Target, a GNAT family N-acetyltransferase from Alcaligenaceae: MLVEAASLCLVDQDLTLRLDITCHHNPVEGWPAFYQFSMQQNDQIAGVIHLRIGDQAELTGHLGHIGYEVFPDFRGQRFALRATQLLLPLARQNGLQELWITCNPDNVPSLKTCMRLGADYIDQVPVPEDCPMYERGERVKCRFRLRL

Starting design, an 85-residue minibinder: MSSFKEELVKELLEILRRAAEESGERYLVLRGSVEETEKSIRRLKDASDEKLEKAVRRVLMSLYEMFGMEVVEDIKSILEKVKSR

The predicted pose of the binder on its target:
Amino acid sequence: MLVEAASLCLVDQDLTLRLDITCHHNPVEGWPAFYQFSMQQNDQIAGVIHLRIGDQAELTGHLGHIGYEVFPDFRGQRFALRATQLLLPLARQNGLQELWITCNPDNVPSLKTCMRLGADYIDQVPVPEDCPMYERGERVKCRFRLRL
Amino acid sequence: MSSFKEELVKELLEILRRAAEESGERYLVLRGSVEETEKSIRRLKDASDEKLEKAVRRVLMSLYEMFGMEVVEDIKSILEKVKSR
């Protein structure tokens, strides 16, 4: 059961996270519950970030607890890092003792985000064929772990 | 030509259209993902029978990540149809 987050004020300077979805029901084994936030810069939508909660092996595998996309016009402002940092208290409130983040080996911005968070590099794992990541051409994920 | 795959594509496109329309202002956040998912749905007609379930699961996971609770029952229904064919 996901912790209530509707009253949270998630703001870092010009970045605000607006809660769009709280989904605490998983229709398929292996698909975690999640929150979805929009990233907003001064009333403009700059991206999206998911916080996934659960004990599924996929969360510590290829999927991770954090997923995000920063839209092209808003890149270069460390929004992914700043948004992830804003979500750490919510992750702790949901009982997470560690946060897993995955990224493609050639995704330099995301690799830097993980390092700046202080996350530890662990290894690489394959992307399953029944995952949308696979259809996008992704085959391997680097796994990072941040102790909370 | 498989009428099951054609009917499946039609149903999934309707689910996507309905959920996207119901998302209101969130559509701005979702627009790229909706477009990618529509393409993935249309490619289902080209999947072999052996690979169809995995391809459907990719589509359904994309719907789940975009819309959450709004599509959970639709996801369960589609999976049952694919498993029972």

The site comprised a strand surface bearing target Gln36, Ile45, His50 and Arg52, a loop containing His25, Pro27 and Trp31, and an acidic stretch from Glu129 to Glu135. The binder met it with helices 2, 3 and 4. All structures and binding effects described here were computed, not measured. Each mutant was built on and compared with the template, the best design up to that point.

## Mutant 1: E65I

Versus the template, E65I was predicted to bind worse. Binder Glu65, in helix 3, had formed a salt bridge with target Arg52. Isoleucine kept a backbone hydrogen bond to target Gln36 and rested against His50, but lost the bridge and the backbone bond to His50, which probably explained the decline.

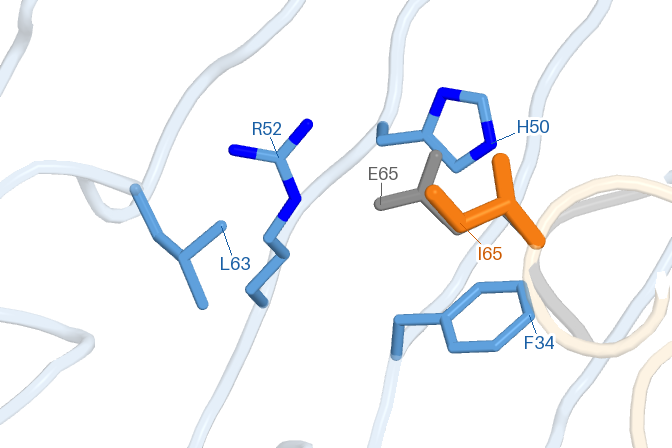
E65I is shown with target Phe34, His50, Arg52 and Leu63, with the old side chain gray, the new one orange and target residues blue. Each close-up shows one of several predicted models, with close polar atoms joined by dashes; only those that persist from model to model count as bonds in the text.

## Mutant 2: R26Q/R58E

The computed effect of R26Q/R58E was strongly unfavorable for binding. In helix 2, glutamine gave up the contacts of binder Arg26 with target Asp20, Ile21 and Gln36. In helix 3, R58E removed a salt bridge to target Glu135 and placed a negative charge near Asp130. Either substitution could have been costly.

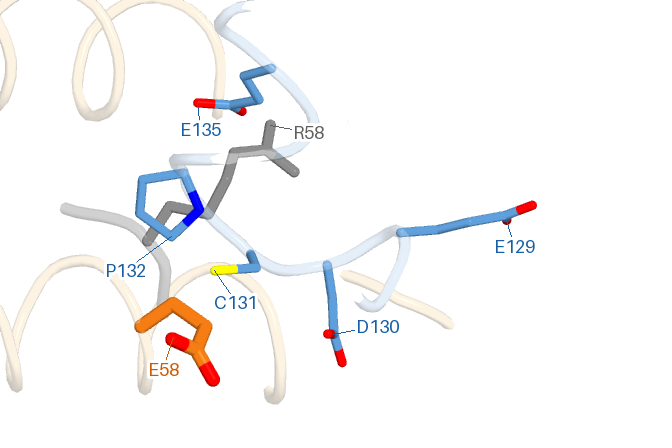
R58E is shown with target Glu129, Asp130, Pro132 and Glu135.

## Mutant 3: Y64I

All told, the Y64I mutant was expected to bind more weakly. Binder Tyr64, in helix 3, had lain among target Cys23, Asn26, Pro27, Trp31 and Phe34 and hydrogen-bonded to the backbone of His25 and Pro32. Isoleucine lost the aromatic neighbors and the hydrogen bonds, suggesting that this pocket suited a large ring with a polar tip.

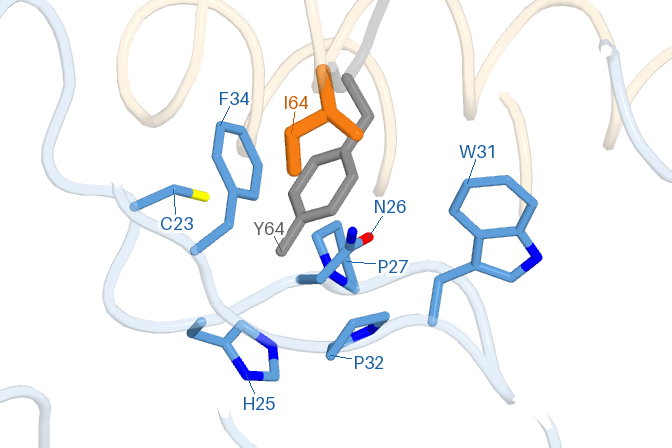
Y64I is shown with target Cys23, His25, Pro27, Trp31, Pro32 and Phe34.

## Mutant 4: R58L/E65M/M69Q

Against the template, R58L/E65M/M69Q was modelled as binding far worse. Binder Leu58 and Met65 stayed in contact with the target but could not form the salt bridges to its Glu135 and Arg52. In helix 4, binder Gln69 kept target Cys23 but lost His25. Nonpolar contact apparently did not replace charge pairing, although the individual effects were not separated.

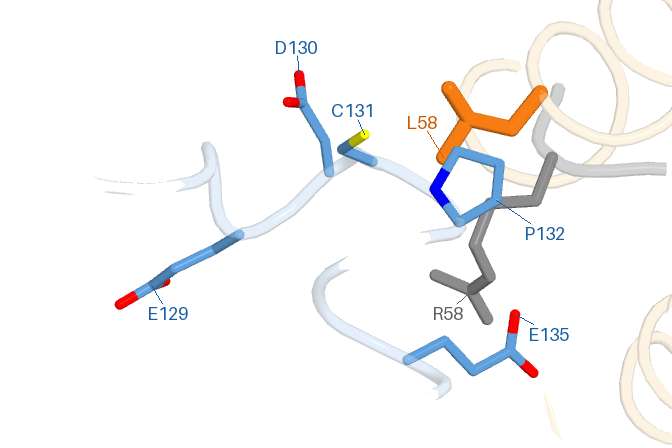
R58L is shown with target Asp130, Cys131, Pro132 and Glu135.

## Mutant 5: K51M/K54W/R58K

For K51M/K54W/R58K, the predicted effect on binding was highly unfavorable. In helix 3, binder Lys54 and Arg58 had paired with target Glu129 and Glu135, while Lys51 had no stable partner. The mutant could not be placed reliably on the target, so weakened pairing with the acidic stretch remained only a possible cause.

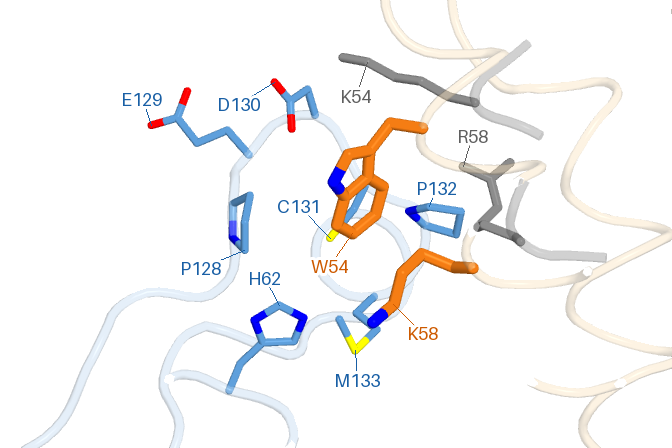
R58K and K54W are shown with target His62 and Pro128 through Met133.

## Mutant 6: V29D/R58K/Y64F

Overall, V29D/R58K/Y64F was computed to bind much more weakly. Binder Val29, in helix 2, had sat against the nonpolar target residues Ile45 and Val48, probably a poor setting for aspartate. The other substitutions removed the guanidinium of binder Arg58 and the hydroxyl of Tyr64. No dependable model of the complex emerged to show which mattered.

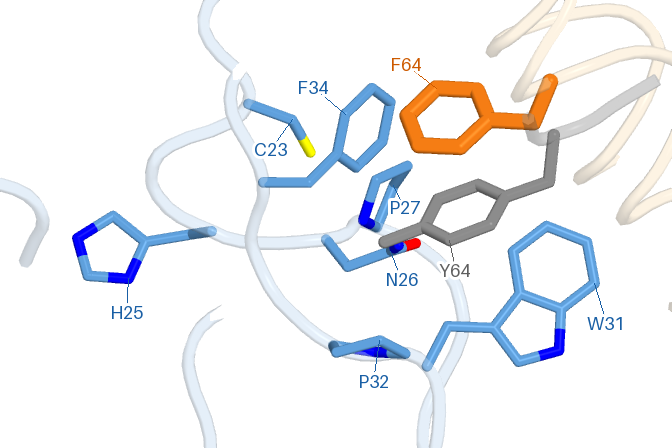
Y64F is shown with target His25, Pro27, Trp31, Pro32 and Phe34.

## Mutant 7: M61F

Relative to the template, M61F was predicted to bind better. Phenylalanine at this helix 3 position touched the same target residues as methionine: Trp31, Leu63 and Pro32's more distant counterpart in the acidic stretch, Pro132. With the partners unchanged, the gain may have come from a rigid ring filling the nonpolar patch more snugly. This mutant became the template.

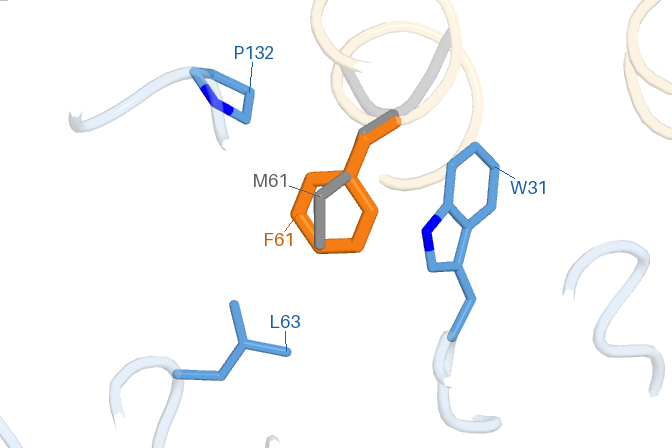
M61F is shown with target Trp31, Leu63 and Pro132.

## Mutant 8: I75M

The modelled effect of I75M was unfavorable for binding. Binder Ile75, in helix 4, had contacted target Pro27 and Trp31, whereas methionine kept only Trp31. Binder Val72 and Lys76 also lost contacts with that loop, so the branched side chain may have helped seat the helix.

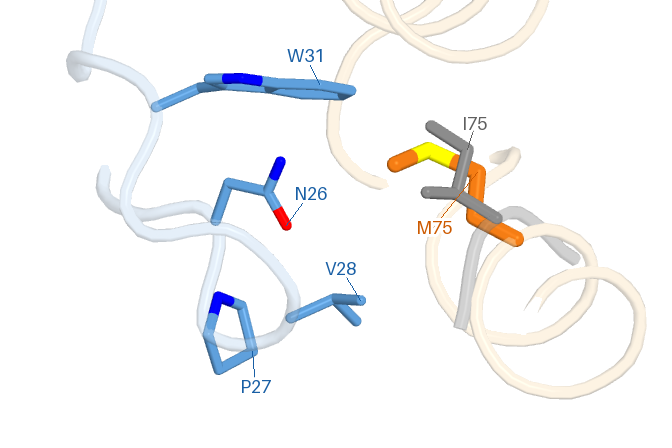
I75M is shown with target Asn26, Pro27, Val28 and Trp31.

## Mutant 9: R58E/L79F

On balance, R58E/L79F was expected to bind far more weakly. Binder Glu58 again sat near the like-charged target Asp130, without arginine's bonds to Glu129 and Glu135. In helix 4, binder Leu79 had only grazed target Val28, while phenylalanine lay against both Val28 and Trp31. Any benefit from that was probably outweighed by the charge reversal.

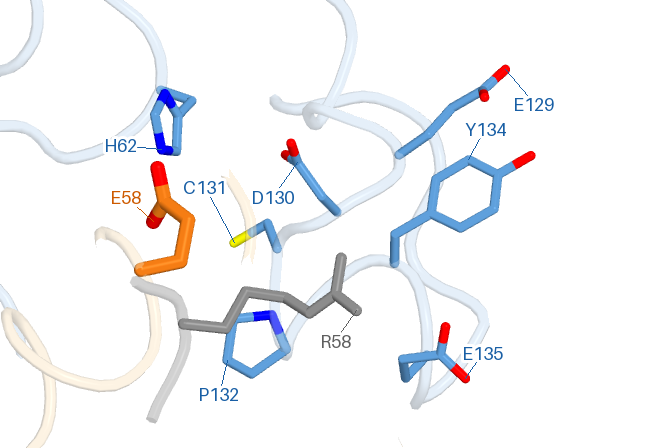
R58E is shown with target Glu129, Asp130, Cys131, Pro132 and Glu135.

## Mutant 10: L28H/S40Q/F61L

Compared with the template, L28H/S40Q/F61L was predicted to bind much worse. In helix 2, L28H ended marginal contact with target Ile45 and Phe71, and S40Q lost a hydrogen bond to target Glu135 while still touching it. Binder Leu61 did not reach target Leu63, and the bridge from binder Glu65 to target Arg52 disappeared. These losses may have added up.

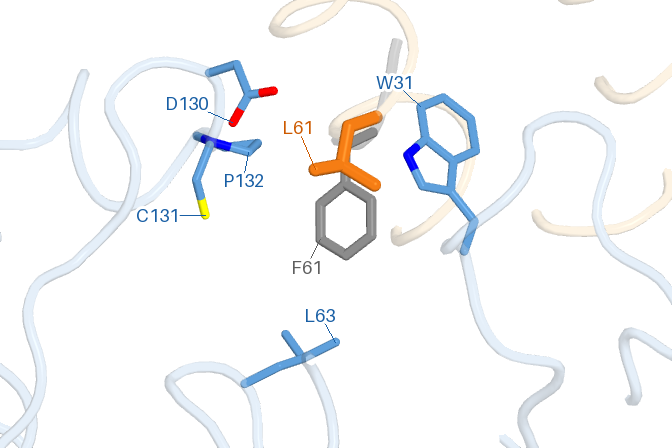
F61L is shown with target Trp31, Leu63 and Pro132.

## Mutant 11: L60V/M66F

L60V/M66F had an unfavorable computed effect on binding. In helix 3, valine preserved the contact of binder Leu60 with target Trp31. Binder Phe66 only brushed target Ile21 and Gln36, and lacked methionine's backbone hydrogen bond to Gln36. Helix 4 gained contacts with target Glu29 but lost others with His25 and Pro27, suggesting a less suitable seating.

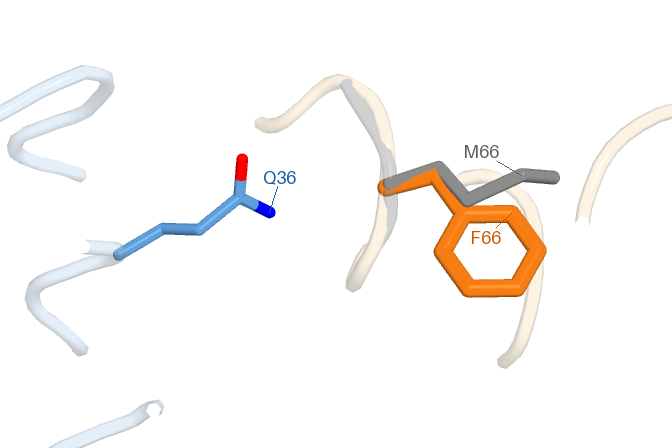
M66F is shown with target Gln36.

## Mutant 12: E36R/V72N

All told, E36R/V72N was predicted to bind more strongly. Binder Glu36, in helix 2, had lacked a steady partner, whereas arginine formed a salt bridge with target Glu69 despite lying near target Arg136. In helix 4, binder Asn72 kept valine's contact with target Pro27 and hydrogen-bonded to the His25 backbone, while binder Tyr64 and Lys76 lost their bonds to that histidine. Either new polar interaction could have supplied the gain, and both substitutions joined M61F in the template.

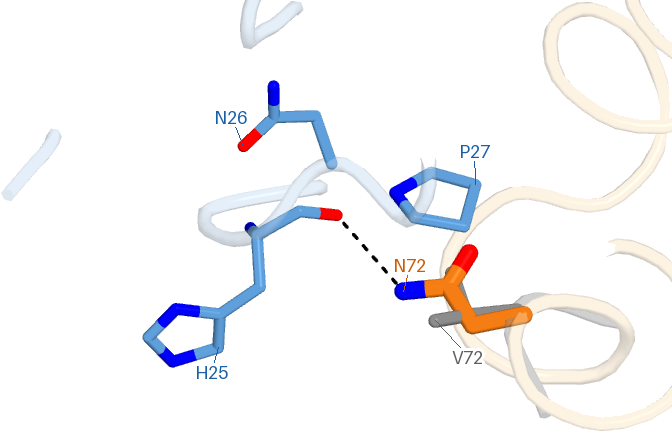
V72N is shown with target His25, Asn26 and Pro27.

## Mutant 13: L28Y/R43E/E65V

Versus the template, L28Y/R43E/E65V was modelled as binding worse. Binder position 28 remained at the fringe of target Phe71. In helix 2, R43E turned a salt bridge with target Glu135 into a meeting of like charges, and E65V removed the bridge to target Arg52, as E65I had. The lost charge pairs were the likelier causes.

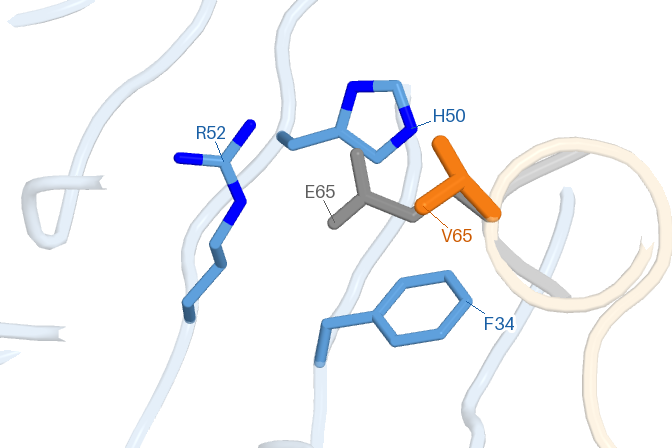
E65V is shown with target Phe34, His50 and Arg52.

## Mutant 14: L30A/R58Q

The expected effect of L30A/R58Q on binding was unfavorable. L30A, in helix 2, removed only a faint contact with target Gln36. Binder Gln58 still lay along target Asp130, Cys131 and Pro132 but lost the bonds to Glu129 and Glu135. Binder Lys54 and Arg57 lost their salt bridges too, suggesting that Arg58 supported a wider charged network.

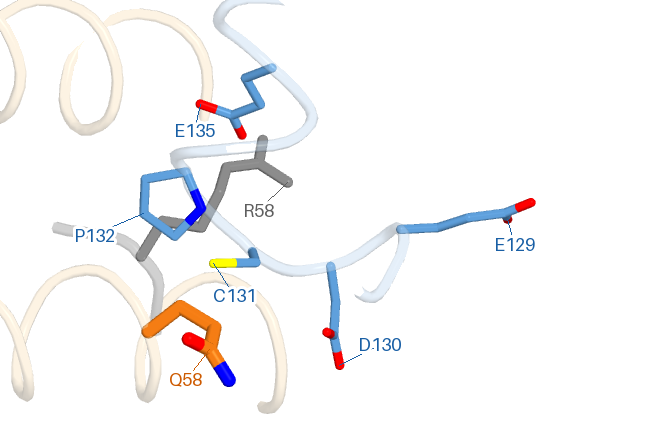
R58Q is shown with target Glu129, Asp130, Pro132 and Glu135.

## Mutant 15: L60F

Overall, L60F was computed to bind more weakly. Leucine and phenylalanine at this helix 3 position both merely skimmed target Trp31, so local contacts did not explain the result. The cost may have been indirect: among other rearrangements, binder Tyr64 lost target Pro27 and binder Met69 lost target Cys23.

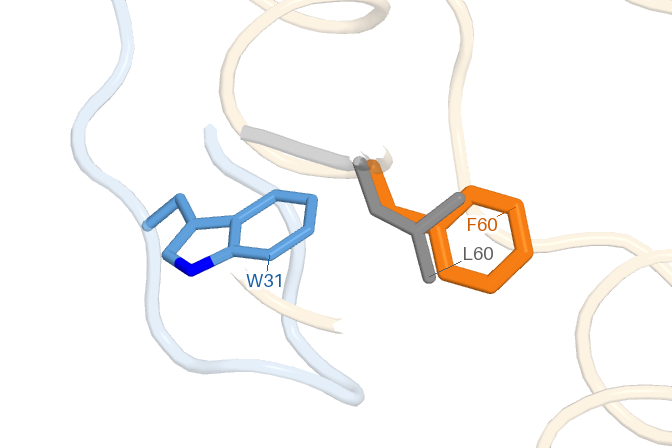
L60F is shown with target Trp31.

## Mutant 16: V29A/L30I/M69E

Against the template, V29A/L30I/M69E was predicted to bind better. In helix 4, binder Glu69 retained methionine's contacts with target Cys23 and His25 and added hydrogen bonds to the backbone of His24 and His25. In helix 2, V29A loosened contact with target Ser38, Ile45 and Val48, and binder position 30 stayed peripheral. A carboxylate accepting backbone hydrogen bonds was a plausible source of the gain, but M69E was not tested alone. All three substitutions were kept.

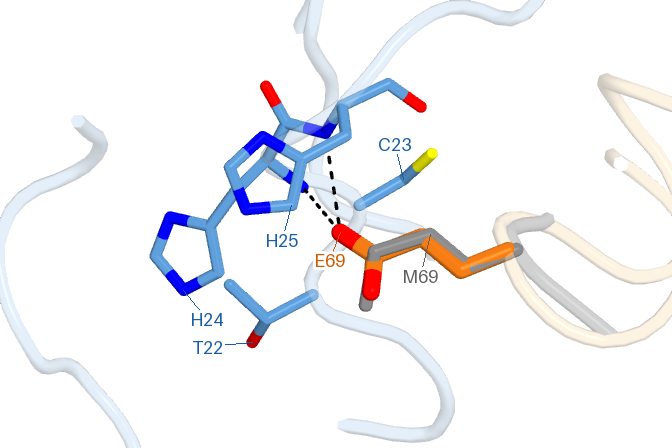
M69E is shown with target Thr22, Cys23, His24 and His25.

## Final design and target preferences

The best design was mutant 16, carrying V29A/L30I/E36R/M61F/M69E/V72N: MSSFKEELVKELLEILRRAAEESGERYLAIRGSVERTEKSIRRLKDASDEKLEKAVRRVLFSLYEMFGEEVNEDIKSILEKVKSR

It was predicted to bind far better than the starting design, with a confidently modelled interface.

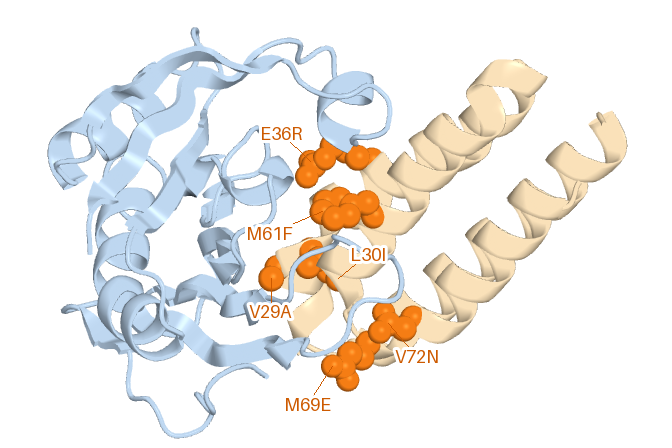
The final complex is shown with the target pale blue, the binder pale orange and the side chains that differ from the start as orange spheres.

The predictions favored an interface centered on binder helix 3, with phenylalanine at 61 and tyrosine at 64 around target Trp31, and glutamate at 65 opposite target Arg52. Single substitutions supported each of these, and also favored binder Ile75 over methionine and Leu60 over phenylalanine.

Evidence from combined substitutions was less direct. It favored binder Arg58, supported by Arg43 and Lys54, against the target's acidic stretch, since every mutant that replaced Arg58 fared worse, even those with lysine. It also favored binder Glu69 and Asn72, polar side chains that bonded to the target backbone around His25, and binder Arg36 opposite target Glu69.

The predictions argued against acidic residues facing target Asp130 and Glu135, nonpolar replacements for salt bridges, smaller aliphatic residues in place of the central rings, and extra bulk at binder positions that scarcely reached the target.